The target is a large polyvalent protein-associated domain-containing protein from Lachnospiraceae, possibly just one domain of it.

Target sequence: METTVFLEALEKIMSERYSSRLYHIGGYQEAAVCIQSSSNGWIVYNGERGNRYNEVKCDTILKACLEFIRKMTHRVEDISAMEKELLLLVTKVA

Starting minibinder: SEELDEKIDELIDKLREFAREKYGLDDEEVLFASLQQAVNAYIKVQREFGDDLEDAVFEVFKEILEEGPPKTAEELEERLKEKARKEQ

All structures and binding effects described here are predicted by computation, and none is measured at the bench.

The first variant is I8V/Q36L. In the starting design, which serves as the parent, I8 on helix 1 rests against the target's L88, and Q36 on helix 2 against its L87 and T91. The variant is expected to be a stronger binder and becomes the parent. V8 only grazes the target's L88 and K92, while L36 keeps the glutamine's partners. Leucine plausibly suits this largely nonpolar patch better than an amide, though the two replacements are not tested separately.

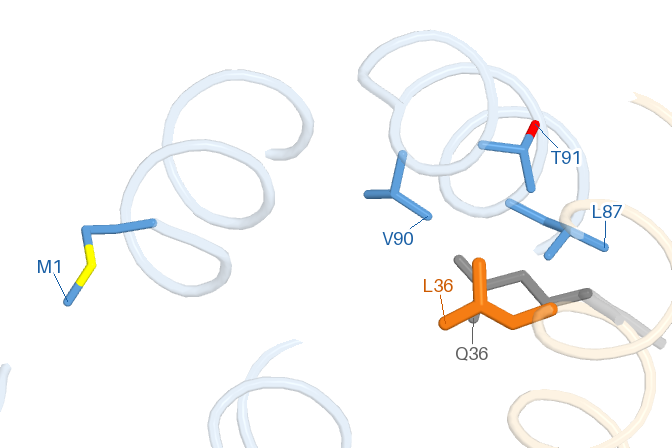
Q36L near the target's M1, L87, V90 and T91, with the old side chain in gray, the new one in orange and target residues in blue. Each close-up shows one of several predicted models, with close polar atoms joined by dashes; the description keeps to bonds found in a majority of the models.

D13E lengthens a helix 1 aspartate that forms a salt bridge with the target's K84. By the model, the variant is far less likely to bind, and the parent stays. No reliable placement on the target emerges. Since the charge is unchanged, the site may depend on the shorter reach of aspartate.

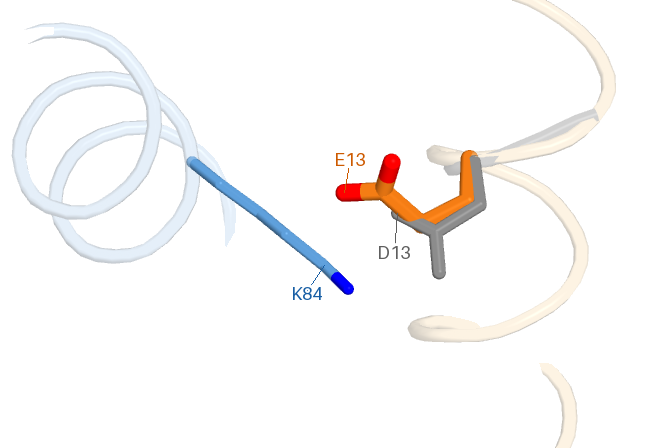
D13E laid onto the parent's pose, beside the target's K84.

D9Y replaces another helix 1 aspartate that pairs with the target's K84. This variant outperforms the parent in silico and takes its place. Y9 lies against the target's K84, E85 and L88, and the binder's D5 and V8 settle against L88 too. A broad ring covering leucine and the aliphatic stems of charged residues seems worth more than the lost salt bridge, perhaps because the binder's D13 still pairs with K84.

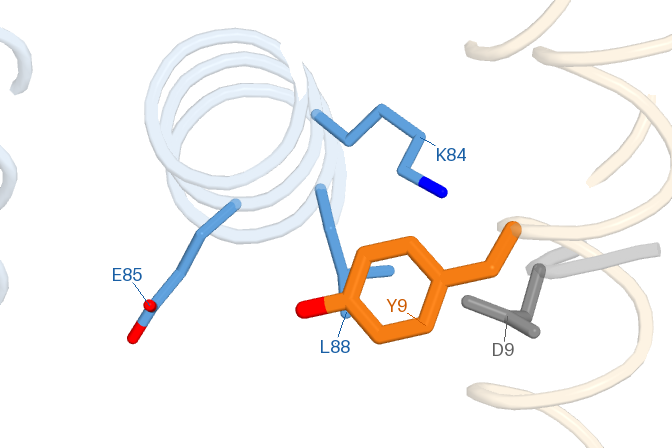
D9Y with the target's K84, E85 and L88.

I12V/F32R alters both contacting helices. The binder's I12 touches the target's K84 and L87, and F32 sits among its L62, L66, E83, L86 and L87. The pair is expected to hurt badly and is dropped. The model finds no convincing complex. Putting a charge among leucines is a likely cause, but the smaller valine could also loosen the fit.

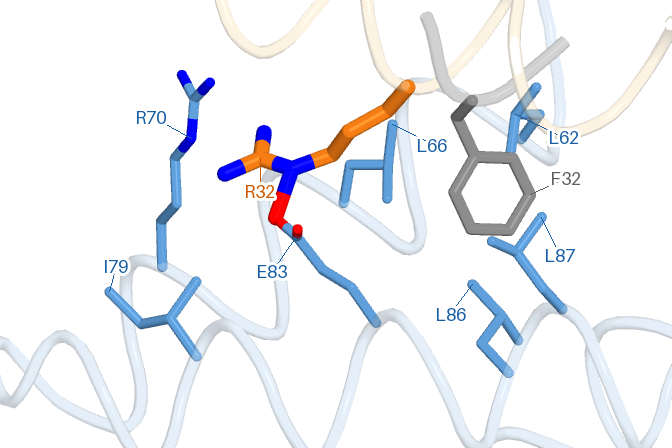
F32R amid the target's L62, L66, E83, L86 and L87.

In R16K/E29K, two charged binder residues become lysine. R16 hydrogen bonds to the target's S80 and lies along its K84, despite their shared charge. E29 hydrogen bonds to the target's T60, touches K63 and sits near the acidic D59. The variant greatly underperforms in silico and is set aside. Its position on the target is uncertain. K29 would bring positive charge toward the target's K63, and K16 lacks arginine's broad hydrogen-bonding head, so either could be responsible.

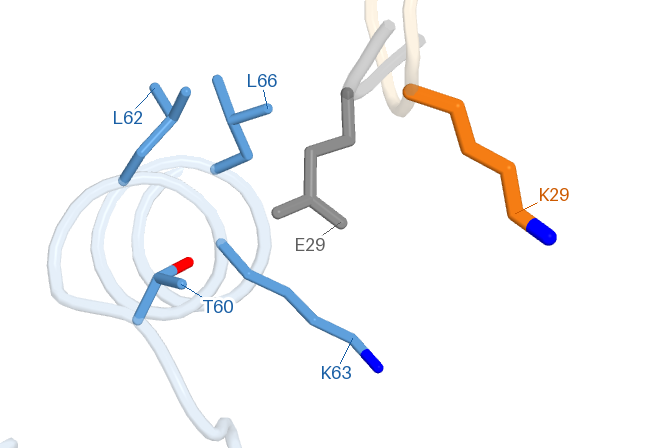
E29K laid onto the parent's pose, near the target's T60, L62, K63 and L66.

D13E/L35F combines a longer acid at the binder's salt bridge to target K84 with a ring in place of L35, which contacts target L87. It is expected to be a much weaker binder, so the parent is retained. No dependable pose is found. D13E alone had a similar effect, so little can be learned about F35.

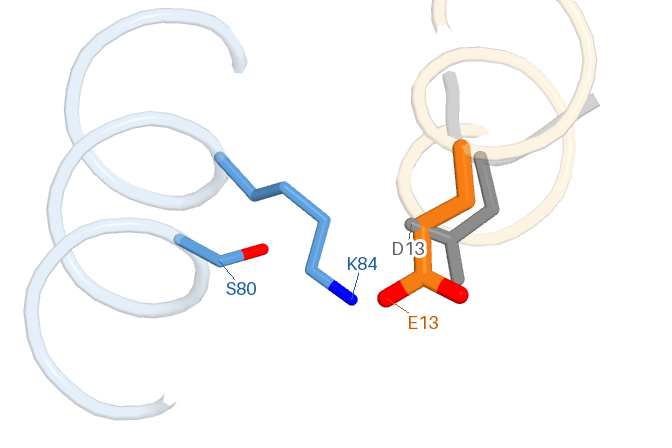
D13E laid onto the parent's pose, with the target's S80 and K84.

D5Q/D13Q neutralizes two helix 1 acids. D5 touches the target's L88 and forms a salt bridge with its K92, while D13 pairs with its K84. The model rates the variant less likely to bind, and it is not kept. Q5 contacts the target's L88 and V93, and Q13 only brushes L87. Both salt bridges vanish, as does the hydrogen bond from binder R16 to target S80, suggesting that one or both acids help hold helix 1 in place.

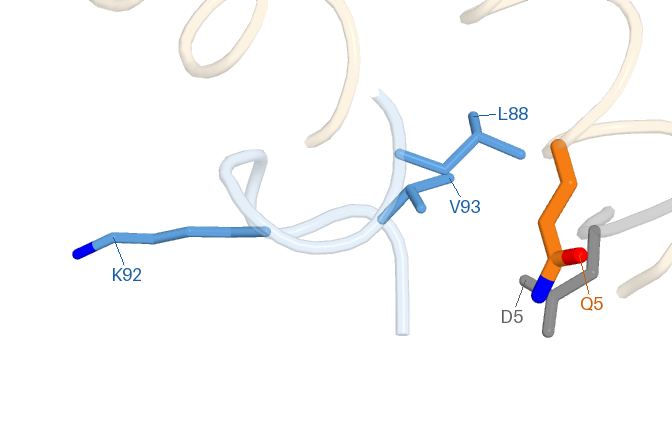
D5Q with the target's L88, K92 and V93.

D5E/I43K lengthens the acid that meets the target's L88 and K92, and puts a charge at I43, a helix 2 residue touching the target's T91. These replacements are expected to hurt and are discarded. K43 keeps that contact and adds a hydrogen bond to the T91 backbone, but E5 loses the salt bridge and hardly reaches L88. That loss may outweigh the new bond, although the lysine could carry its own cost.

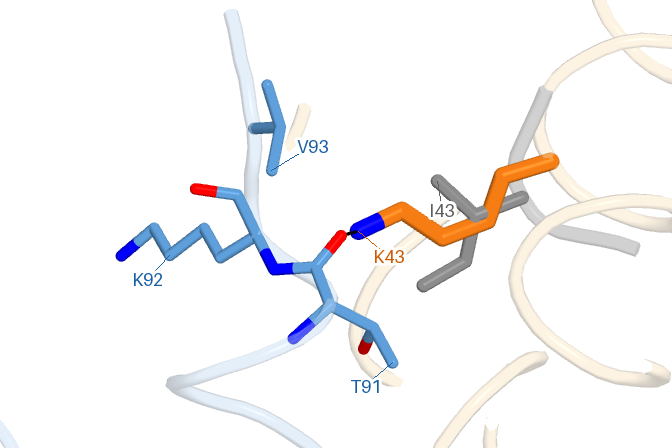
I43K beside the target's T91, K92 and V93.

E29F/L36F brings two rings onto helix 2, where E29 engages the target's T60 and K63, and L36 rests on its V90 and T91. The variant is far less likely to bind, by the model, and the parent stands. No trustworthy arrangement is predicted. Phenylalanine cannot replace the glutamate's hydrogen bond and may be too bulky at position 36, but these effects cannot be separated.

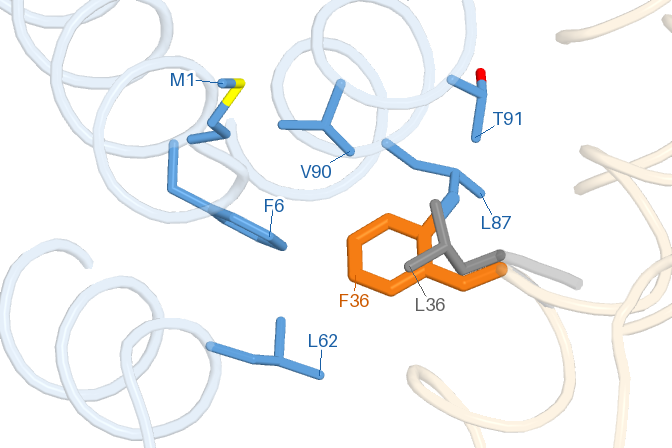
L36F among the target's M1, F6, L62, L87, V90 and T91.

E28S removes a helix 2 acid that, in this parent, sits near the like-charged E83 of the target. It underperforms by a wide margin in silico and is rejected. The model cannot place it with confidence, which the parent's contacts do not explain. In the starting design E28 paired with the target's R70, so access to that partner may matter.

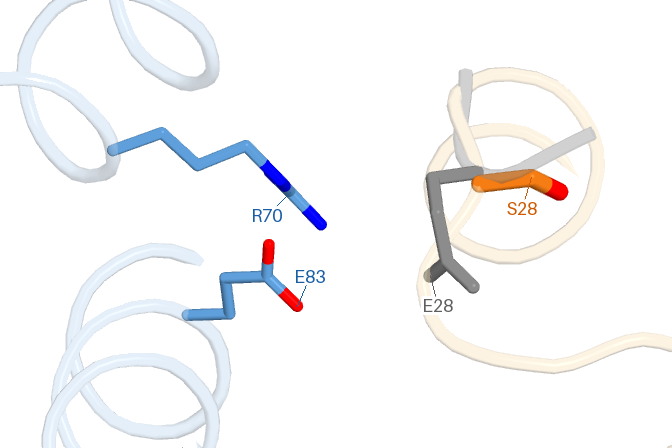
E28S near the target's R70 and E83.

I12L/L36H changes the binder's I12, which lies on the target's K84 and L87, and L36, which lies on its V90 and T91. A much weaker binder is expected, and neither replacement is carried forward. The complex has no well-defined pose. A polar ring may be a poor match for the surface under position 36, and leucine branches differently from isoleucine, which could disturb the fit at position 12.

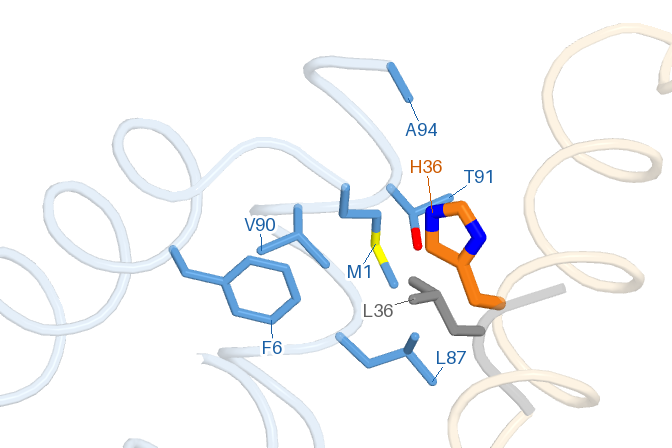
L36H with the target's M1, F6, L87, V90 and T91.

A33Y enlarges a helix 2 alanine that scarcely reaches the target's L62. The replacement is expected to help, and the variant becomes the parent. Y33 now rests firmly on L62. Nearby, the binder's F32 gains the target's F6 while giving up L66, and the binder's E29 forms a salt bridge with target K63. The ring probably covers nonpolar surface that alanine left open.

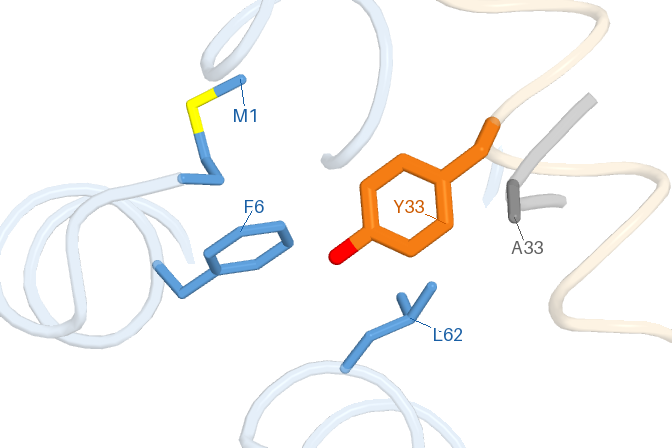
A33Y next to the target's M1, F6 and L62.

K44Q removes the charge from a helix 2 lysine that only skims the target's A94. By the model it is less likely to bind, so K44 stays. Q44 makes no lasting contact with the target. So small a change in contacts does not explain the result, though the lysine's charge could matter at longer range.

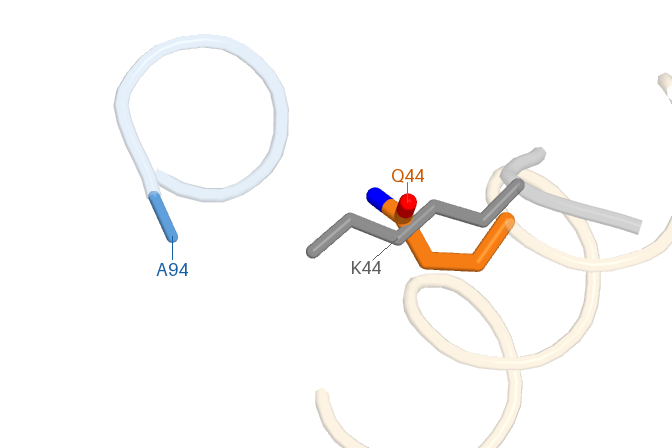
K44Q near the target's A94.

N40V puts a nonpolar residue where the binder's N40 touches the target's T91. The variant underperforms in silico and is not adopted. V40 still touches T91, and binder L36 gains target L87, but binder V39 loses L87 and binder R16 loses a salt bridge to target E83. Valine cannot hydrogen bond through its side chain and is branched close to the backbone, either of which might unsettle the fit.

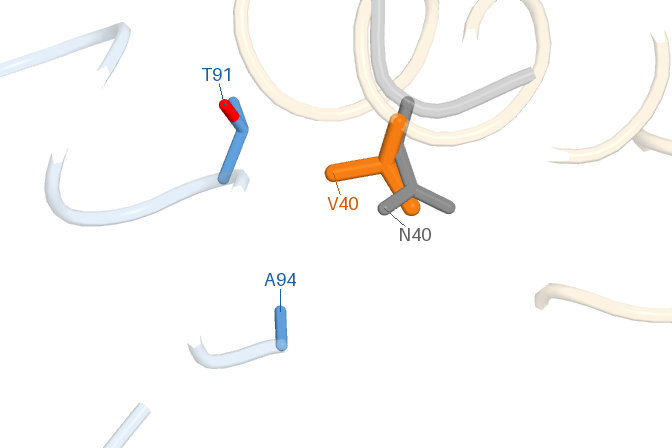
N40V with the target's T91 and A94.

V8I/V39L enlarges two binder valines, restoring the original isoleucine against the target's L88 and extending the residue against its L87. This is expected to be a stronger binder, and it is the new parent. Both residues keep their partners, and the binder's N40 gains a hydrogen bond to the backbone of target T91. Fuller packing against the two leucines is a plausible reason, with the credit undivided between the replacements.

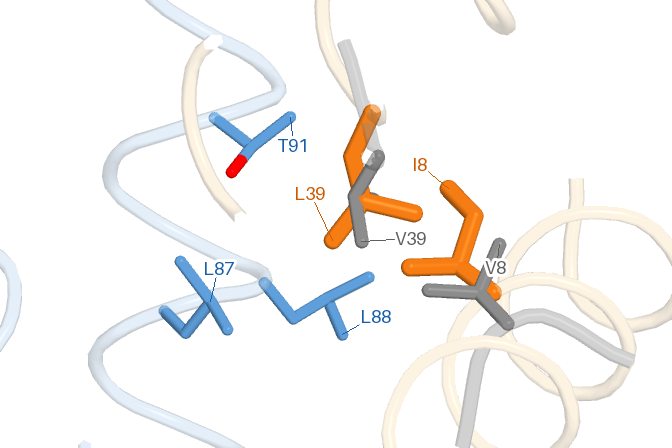
V39L and V8I against the target's L87, L88 and T91.

E28R/E29I removes two neighboring helix 2 acids. E28 now pairs with the target's R70, close to its E83. E29 hydrogen bonds to the target's T60, touches L62 and pairs with K63. The combination is expected to hurt and is left behind. R28 forms a salt bridge with E83 but lies against the like-charged R70, and I29 keeps only a contact with K63. The new charge pair apparently cannot make up for the polar links lost.

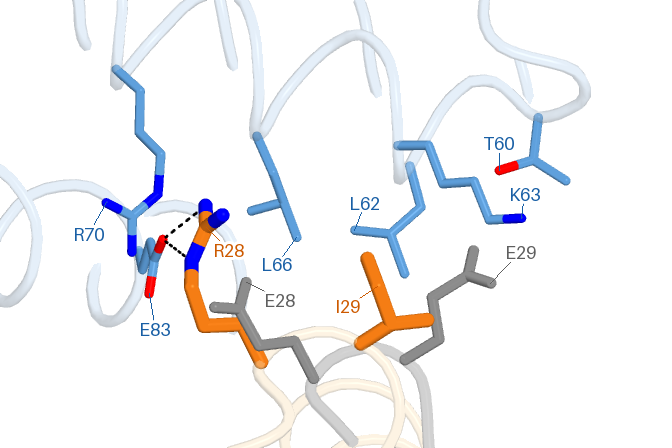
E28R and E29I with the target's T60, L62, K63, R70 and E83.

R16F replaces the helix 1 arginine that hydrogen bonds to the target's S80 and runs along its K84. The variant is a much weaker binder in prediction, and R16 is retained. F16 finds no stable partner. Farther off, binder L39 leaves target L87 and binder N40 loses its bond to target T91. This polar stretch seems to need a long, flexible side chain that can hydrogen bond.

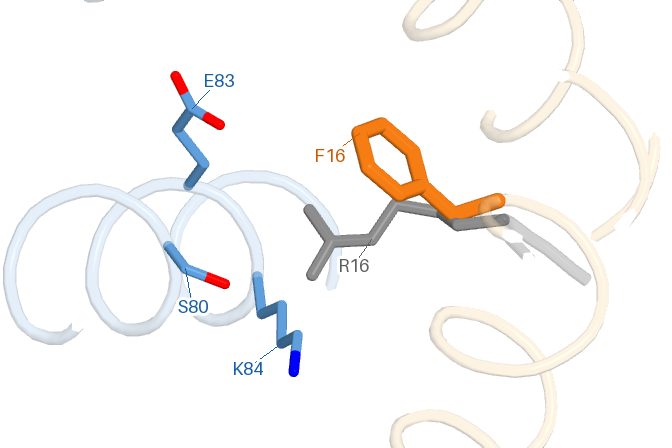
R16F near the target's S80, E83 and K84.

E10K/L35M reverses the charge of the binder's E10, which has no persistent target contact, and changes L35, which touches the target's L87. The variant outperforms in silico and becomes the parent. K10 also stays clear of the target, while M35 keeps L87. The binder's Y33 gains target F6, and its E29 fits more closely against target T60. Flexible methionine may let helix 2 settle better, but an indirect effect of K10 is also possible.

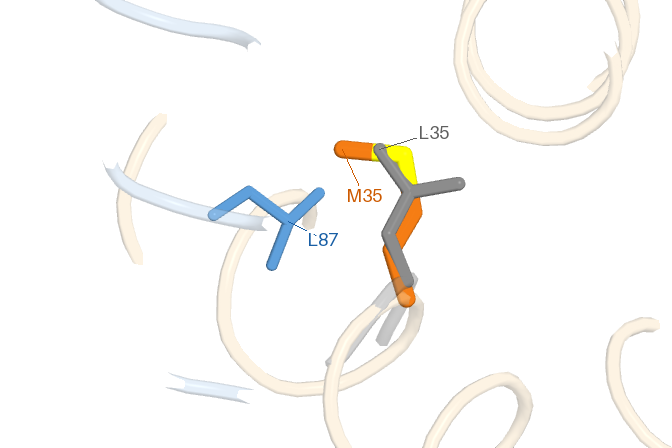
L35M against the target's L87.

E28S/F58M shortens the binder's E28, which touches the target's L66 and pairs with its R70, and replaces F58 on helix 3, which has no regular target contact. The model finds this variant less likely to bind, and the parent is kept. Neither new residue holds on to the target, and binder E29 loses its salt bridge with target K63. Losing the acid is a likely cause, consistent with E28S alone, although M58 may contribute.

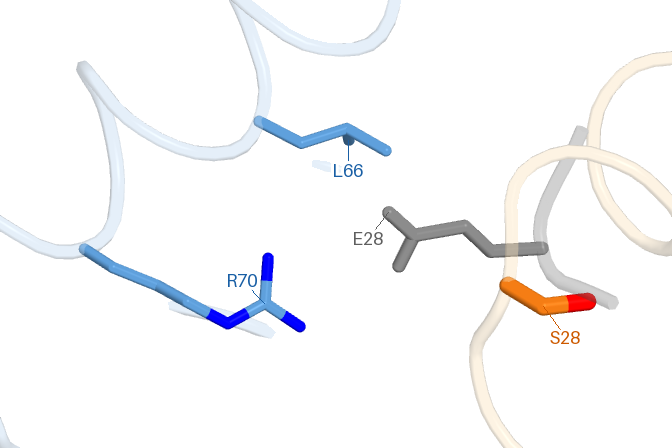
E28S with the target's L66 and R70.

The best design overall is the E10K/L35M variant, which differs from the start by D9Y/E10K/A33Y/L35M/Q36L/V39L. It is expected to be a far stronger binder than the starting design, and its interface is predicted with confidence.

Final sequence: SEELDEKIYKLIDKLREFAREKYGLDDEEVLFYSMLQALNAYIKVQREFGDDLEDAVFEVFKEILEEGPPKTAEELEERLKEKARKEQ

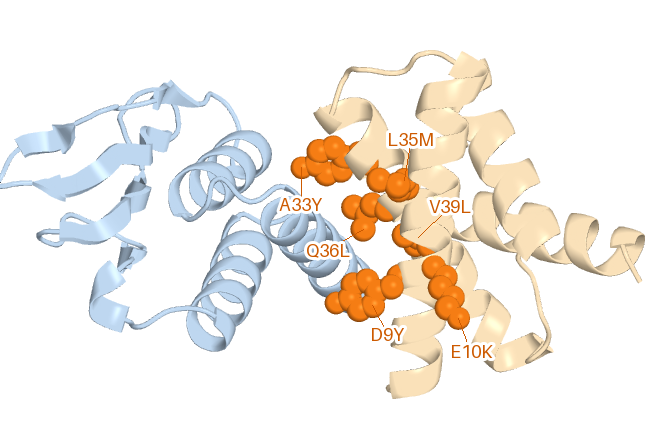
The final complex, with the target in pale blue, the binder in pale orange and side chains that differ from the start as orange spheres.

For this target, the predictions favor a nonpolar center contacted by binder helices 1 and 2. The binder's I12, F32, M35, L36 and L39 gather around the target's L87, with F32 also reaching F6, L62 and L86. The binder's I8 and Y9 cover target L88, and its Y33 covers target F6 and L62. The clearest gains, each shown by a single replacement, come from tyrosine at positions 9 and 33.

Around that center, the predictions favor acids facing the target's basic residues: binder D5 with K92, D13 with K84, E28 with R70 and E29 with K63. Position 13 does best with the short aspartate. The model also prefers arginine at 16, along the target's K84, asparagine at 40, beside the backbone of target T91, and lysine at 44, for reasons the contacts leave unclear.

The predictions argue against lengthening D13, trimming E28 to serine, putting phenylalanine at 16, and making N40V or K44Q. A charge at 32, a ring at 36, and replacements at 5, 12, 29 or 43 also appear unfavorable, though those were only tried in pairs.